The target is a DUF448 domain-containing protein from Lawsonella, possibly just one domain of it.

Target sequence: MAICKVHRPTRMCIVTREKRECAALWRFVSRTNAGGTELVFDPQAVLPGRGAWILSDQHVYELALQRRSFQRALRVQGMLNTDAATQAVSEWCSTLDEEVHSYE

Starting nanobody: EVQLVESGGGLVQPGGSLRLSCAASRFNFSVYYMYWVRQAPGKGLEWVSEISSNGGTTKYPDSVKGRFTISRDNAKNTLYLQMNSLRPEDTAVYYCAANVFSDAEYLLRSGDYYRGQGTLVTVSS

The predicted pose of the binder on its target:
């Protein structure tokens, strides 16, 4: 049911610091377990917890990693393992069966 | 890798018009600021237009304001530049460029942007 069309939720991209509609963004959360804290890709925005949002683009994701933007935005103490999220982002972009995103 | 392919350049007489196109692929075109930049023979790069990601804001330097119009079609991943009232000093290679930040001066100064191979525009009698 898509009745609410007057207001679209917005969030700030943690890389560009600009607010955009959530439809233009990807959400990430952190998950802590016995082995440490990991970054989790949440493209459907369904996982609980504090979210970090970036423009929905693989190159912006790579900038966020380089700048350690996720650690700051998710208030992660210590090391943040991003391997699974990186793989998930790569797979997300590949499974569209079109060349929507690429990087060098 | 990001791919930007410019087309539409050619030879045109002063006062004429040309429309440039830039086909974008392998990145999420709809979230990027897009630019046209040019390089005249023997000169450095000069930005000539900027358009916001949703197309709602455009910017031009005084040298082309009123003569050039930038536009984009996010459904077709295509950027356009309509050039009217062309002058000999508009002769240059025109490049399509992309960046997620809204700062044309930073774009040229830093070199942090994606750019295509360019299309040559020659304005001559």
């Amino acid at each position: 049911m898509a009745i609410c069309k007057v207001h679209r939720p917005t969030r700030m991209c943690i890389v560009t610091r600009e607010k955009r509609e959530c439809a233009a963004l990807w959400r990430f959360v952190s998950r802590t377990n016995a082995g440490g804290t990991e970054l989790v890709f949440d493209p459907q925005a369904v996982l609980p917890g504090r979210g970090a949002w970036i423009l929905s683009d693989q190159h912006v994701y790579e900038l966020a990693l380089q700048r350690r933007s996720f650690q700051r935005a998710l208030r992660v103490q210590g090391m943040l393992n991003t391997d699974a999220a990186t793989q998930a982002v790569s797979e997300w972009c590949s499974t569209l069966d079109e060349e929507v995103h690429s990087y060098e | 890798e990001v791919q930007l392919v410019e087309s539409g350049g050619g030879l045109v007489q002063p006062g004429g018009s040309l429309r440039l196109s830039c086909a974008a692929s392998r990145f999420n075109f709809s979230v990027y600021y897009m630019y046209w930049v040019r390089q005249a023979p023997g000169k450095g790069l000069e930005w000539v237009s900027e358009i916001s990601s949703n197309g709602g804001t455009t910017k031009y330097p005084d040298s082309v304001k009123g003569r050039f119009t930038i536009s984009r079609d996010n459904a077709k991943n295509t950027l356009y530049l309509q050039m009217n009232s062309l002058r000999p000093e508009d002769t240059a290679v025109y490049y399509c460029a992309a960046n997620v930040f809204s700062d044309a001066e930073y774009l040229l100064r830093s070199g942090d942007y994606y750019r295509g191979q360019g299309t040559l525009v020659t304005v001559s009698s």

The target site spans loops (V15, T16, S56, D57), strands (E18, R20, L55) and helices (A24, H59, V60, L63, R67). Numbering runs sequentially along each chain, without an antibody scheme, and residues below are the binder's unless marked as the target's. All structures and binding effects here are computed, not measured.

Would R26→L + N28→T hurt how this binder sticks to the target?

Prediction: Yes, badly. In CDR1, N28 hydrogen-bonds to target S56 and D57, while R26 only grazes target H59. The variant has no reliable pose. Losing the asparagine's bonds is a plausible cause, but the two mutations are not separated.

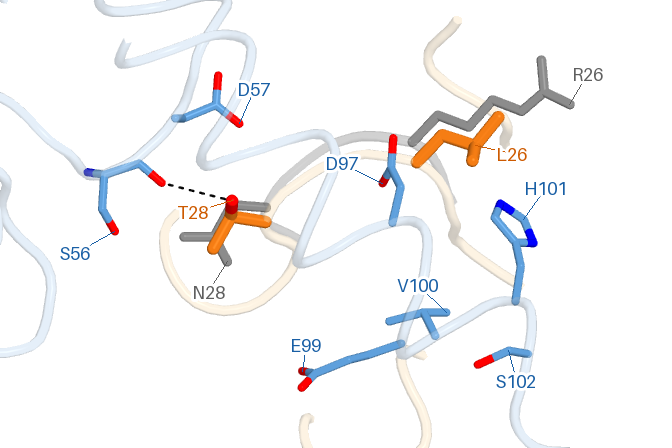
R26→L + N28→T, with old side chains gray, new ones orange and target residues, including S56 and D57, blue. Each close-up shows one of several predicted models, with close polar atoms joined by dashes; the text follows the consensus of the predictions, so the two can differ.

After Y33→A, how well does this binder bind?

Prediction: Probably far less well. Y33 in CDR1 only brushes target E18, yet with alanine the binder cannot be placed confidently. The ring may matter more than that light contact suggests.

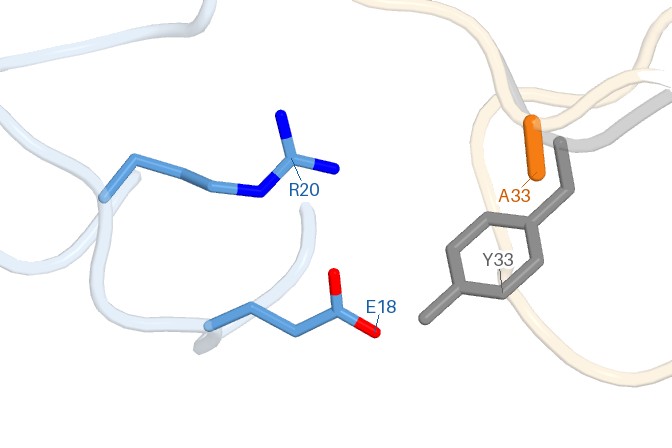
Y33→A beside target E18 and R20.

Compared with the best design so far, does Y33→S improve binding?

Prediction: No, binding declines, though less steeply than with alanine. The pose is again uncertain. Serine keeps a hydroxyl but presumably lacks tyrosine's bulk and reach toward target E18.

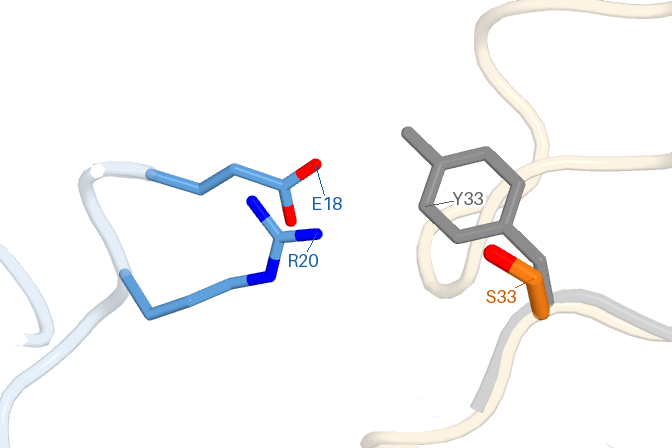
Y33→S beside target E18 and R20.

What would you expect R109→L to do to binding strength, if anything?

Prediction: Probably weaken it greatly. R109 in CDR3 has no lasting target contact, yet trading its charge for leucine leaves no dependable pose. The contacts do not explain this.

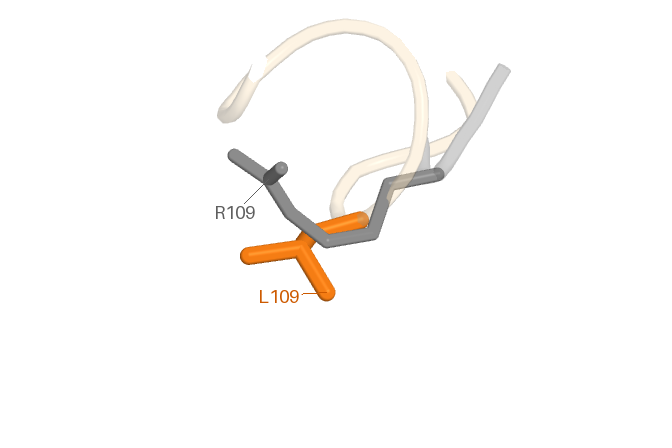
R109→L, with no target residue near enough to draw.

Would the N28→R variant bind better or worse than the best design so far?

Prediction: Much worse, with no convincing pose. The compact asparagine bonds to both backbone and side chain of target S56 and rests against target D57. A long, charged arginine probably cannot reproduce that close fit.

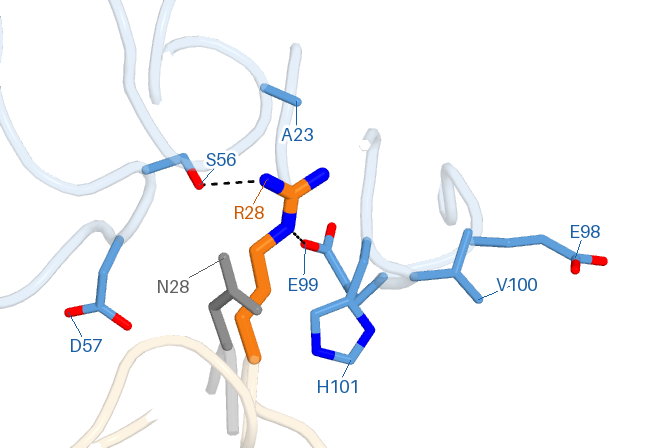
N28→R with target residues including A23, S56 and D57.

Good or bad for binding: N54→D?

Prediction: Good, and the mutation is carried forward. Neither residue at this CDR2 position holds a steady target contact. Elsewhere, Y33 gains a hydrogen bond to target E18, while Y114 loses one to target H59. The benefit of the added negative charge may therefore be indirect.

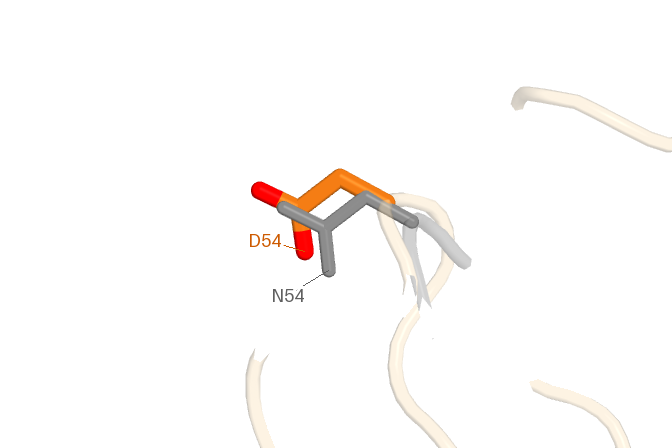
N54→D, with no target residue near enough to draw.

Would Y33→T + F101→V hurt the binder's hold on the target?

Prediction: Yes, severely. Y33 now bonds to target E18, and F101 in CDR3 lies against target T16. With both rings replaced by small branched side chains, no trustworthy pose emerges. Either loss could be responsible.

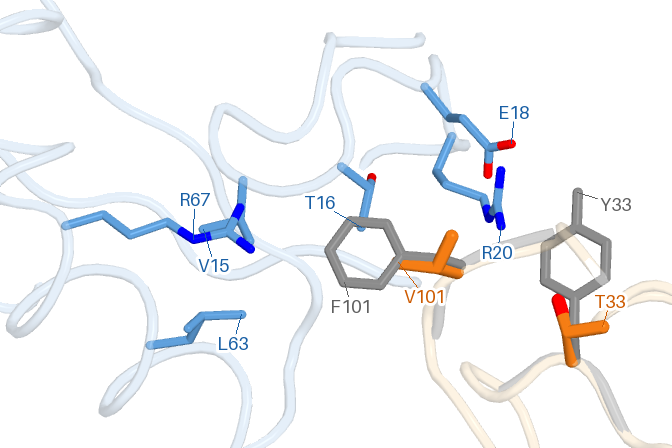
Y33→T + F101→V overlaid on the earlier pose, near target T16, E18, R20 and L63.

After S53→K, how well does the nanobody bind?

Prediction: Probably much less well. S53 in CDR2 hydrogen-bonds to target R20, whereas the lysine variant has no settled pose. Placing a positive charge beside that arginine may cause repulsion.

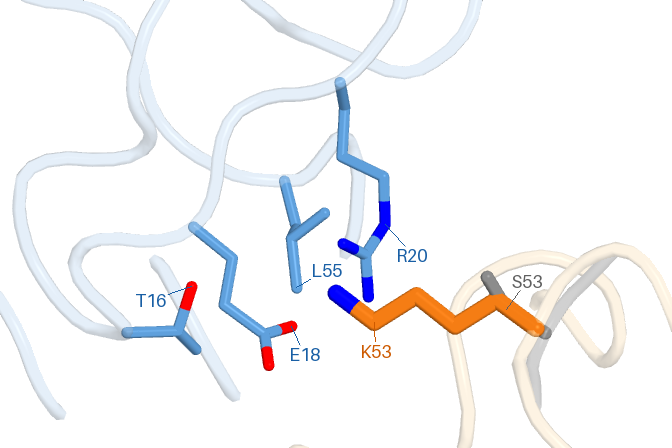
S53→K overlaid on the earlier pose, with target T16, E18, R20 and L55.

Does Y33→S + Y113→F improve binding over the best design so far?

Prediction: No, binding declines sharply, and the pose becomes uncertain. The tyrosine that bonds to target E18 is gone, while Y113 in CDR3 has no steady contact to lose. Y33→S is unfavorable alone in the starting design, making it the likelier cause, though Y113→F may contribute.

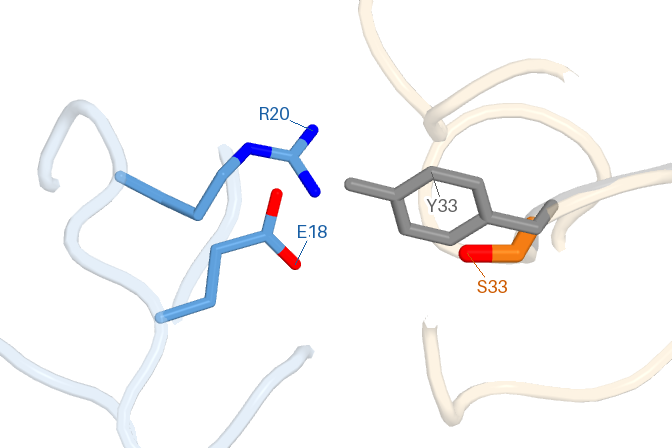
The Y33→S mutation of this pair, with target E18 and R20.

What, if anything, should N99→S do to binding strength?

Prediction: Probably strengthen it greatly, so it joins N54→D in the best design so far. Neither asparagine nor serine at this CDR3 position steadily touches the target, but R26 gains a backbone hydrogen bond to target H59. The smaller side chain may let the loops settle more favorably.

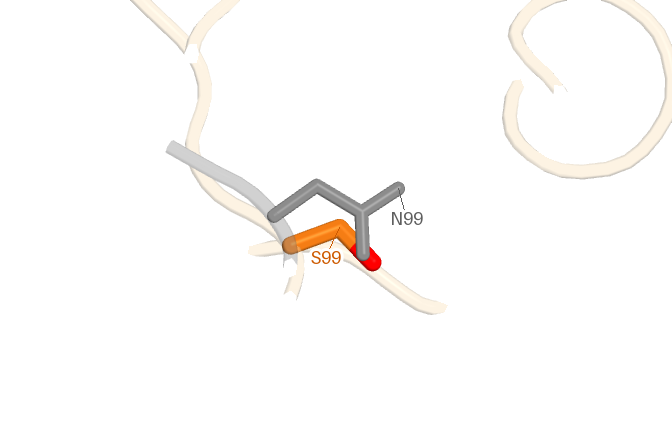
N99→S, with no target residue near enough to draw.

Would F27→N + Y32→I bind better or worse than the best design so far?

Prediction: Far worse, without a reliable pose. In CDR1, Y32 presses against target D57 and hydrogen-bonds to it, while F27 skims target D57 and H59. Isoleucine cannot supply tyrosine's bond, and losing phenylalanine may disturb the loop, but their shares are unknown.

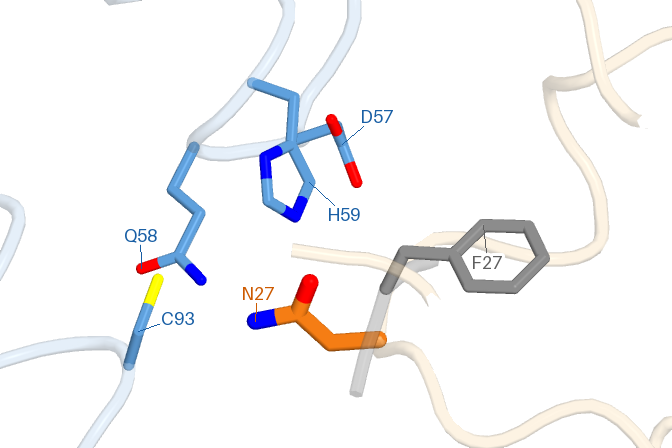
F27→N overlaid on the earlier pose, with target D57, Q58, H59 and C93.

Is F101→W good or bad for binding?

Prediction: Neither, so F101 stays. Phenylalanine now sits against target T16 and L63, and tryptophan keeps only the former contact. V31 gains contact with target A24 as V100 loses contact with target V60. These changes may roughly cancel.

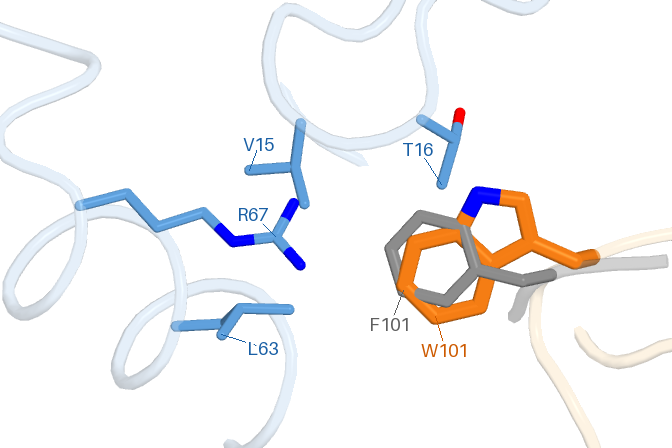
F101→W among target V15, T16, L63 and R67.

Would N28→L hurt how the nanobody sticks?

Prediction: Yes, considerably, and no clear pose remains. Leucine is close to asparagine in size but has no amide to bond with the target's S56–D57 loop. Together with the arginine and threonine variants, this suggests a need for asparagine's particular shape and polarity.

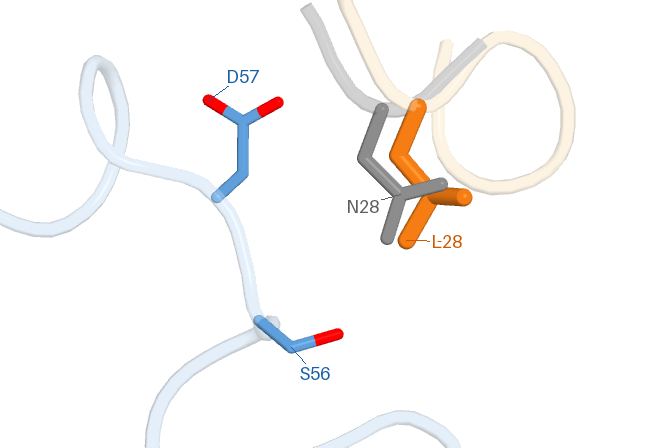
N28→L beside target S56 and D57.

With F27→W, how well does this binder bind?

Prediction: Probably far less well. F27 makes only glancing contact with target D57 and H59, yet the tryptophan variant cannot be placed with confidence. Phenylalanine may help shape CDR1 in a way that a larger ring cannot.

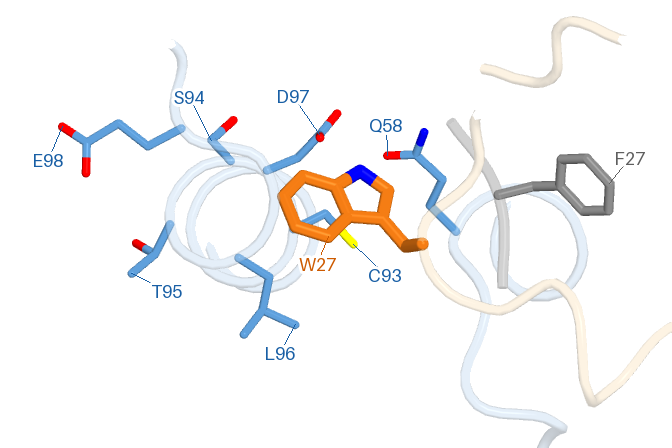
F27→W overlaid on the earlier pose, with target Q58 and C93 through E98.

Against the best design so far, does S30→D + S53→T improve binding?

Prediction: No, binding falls steeply. Position 30 in CDR1 has no stable contact before or after. At position 53, serine's hydrogen bond to target R20 gives way to a faint touch from threonine. That loss may matter, but so may the new aspartate.

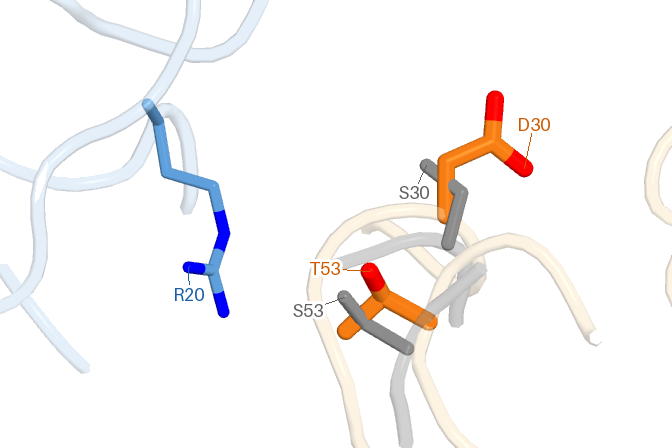
S30→D + S53→T with target R20.

What would you expect S30→H to do to binding?

Prediction: Probably weaken it a great deal. Like serine, histidine makes no steady target contact, but the binder shifts. V2 loses its packing against target H59, and the backbone hydrogen bonds from R26 to target H59 and from N28 to target D57 disappear. Added bulk here may displace CDR1.

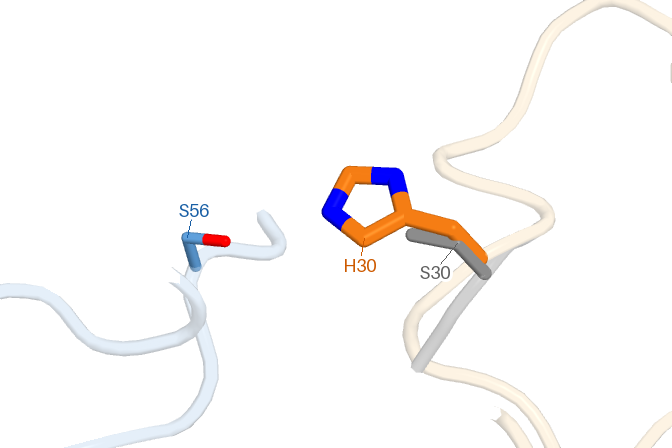
S30→H near target S56.

Would S53→W + L107→I bind better or worse than the best design so far?

Prediction: Better, and both mutations are kept. Tryptophan replaces serine's hydrogen bond to target R20 with packing against that residue. An aromatic face suits arginine's flat, positive group, offering an attraction that lysine and threonine lack. Position 107 in CDR3 has no steady contact either way, but the gain cannot be assigned to W53 alone.

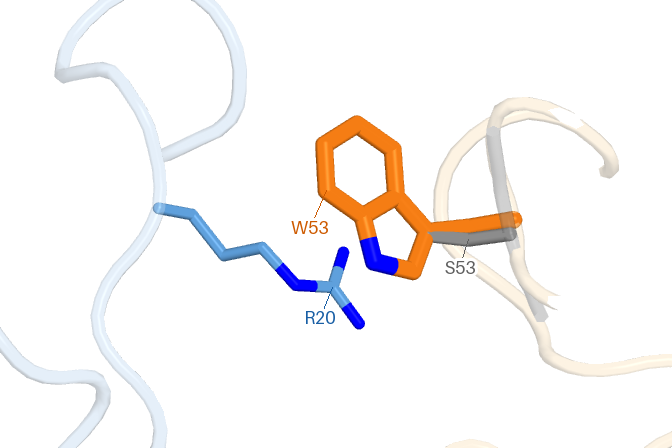
S53→W beside target R20.

Good or bad for binding: R26→I + Y33→D?

Prediction: Very bad, with no dependable pose. Beforehand, R26 has a backbone bond to target H59, and Y33 both bonds to and leans on target E18. Aspartate removes the ring and may repel that glutamate, although R26→I could also do harm.

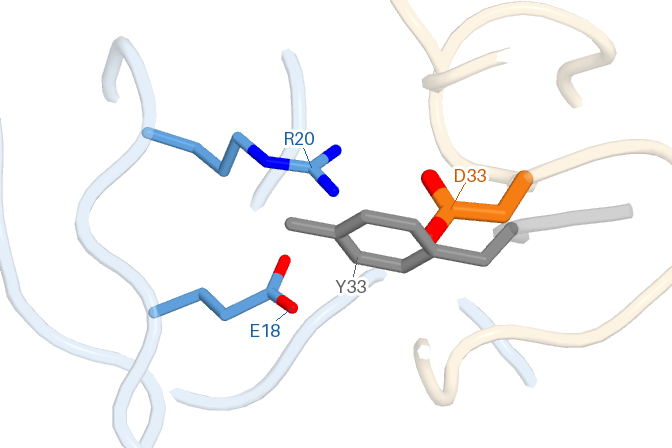
Y33→D beside target E18 and R20.

The best design overall carries S53→W + N54→D + N99→S + L107→I. It is predicted to bind far better than the starting nanobody, and its interface is modelled with confidence.

Final sequence: EVQLVESGGGLVQPGGSLRLSCAASRFNFSVYYMYWVRQAPGKGLEWVSEISWDGGTTKYPDSVKGRFTISRDNAKNTLYLQMNSLRPEDTAVYYCAASVFSDAEYILRSGDYYRGQGTLVTVSS

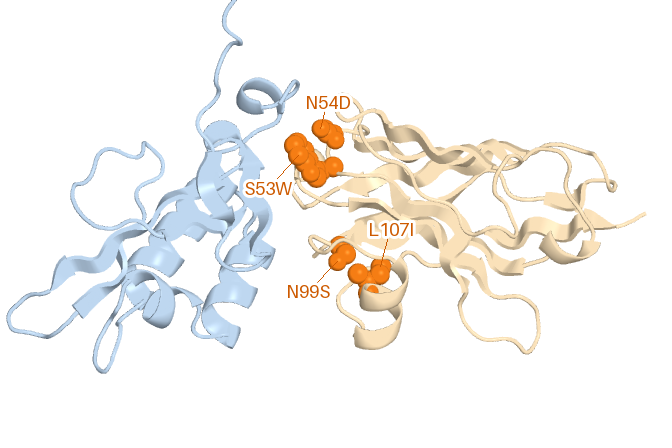
The final complex, with the target pale blue, the binder pale orange and side chains that differ from the start as orange spheres.

The predictions favor a binder that keeps its CDR1 hydrogen bonds: asparagine at 28 for target S56 and D57, and tyrosines at 32 and 33 for target D57 and E18, respectively. Nonpolar side chains supply packing, with V31 on target L55, V100 on target T16, L55 and V60, and F101 on target T16 and L63. Tryptophan does about as well at 101. V2, Y114 and the backbone of R26 meet target H59, while W53 and the backbone of V31 meet target R20.

Away from direct contact, the predictions favor aspartate at 54 and serine at 99, with isoleucine at 107 supported only alongside W53. They also favor keeping F27, S30 and R109, despite their faint or absent contacts. The changes to avoid are replacing N28, shrinking Y33, enlarging the side chain at 27 or 30, and putting a positive charge at 53, opposite target R20.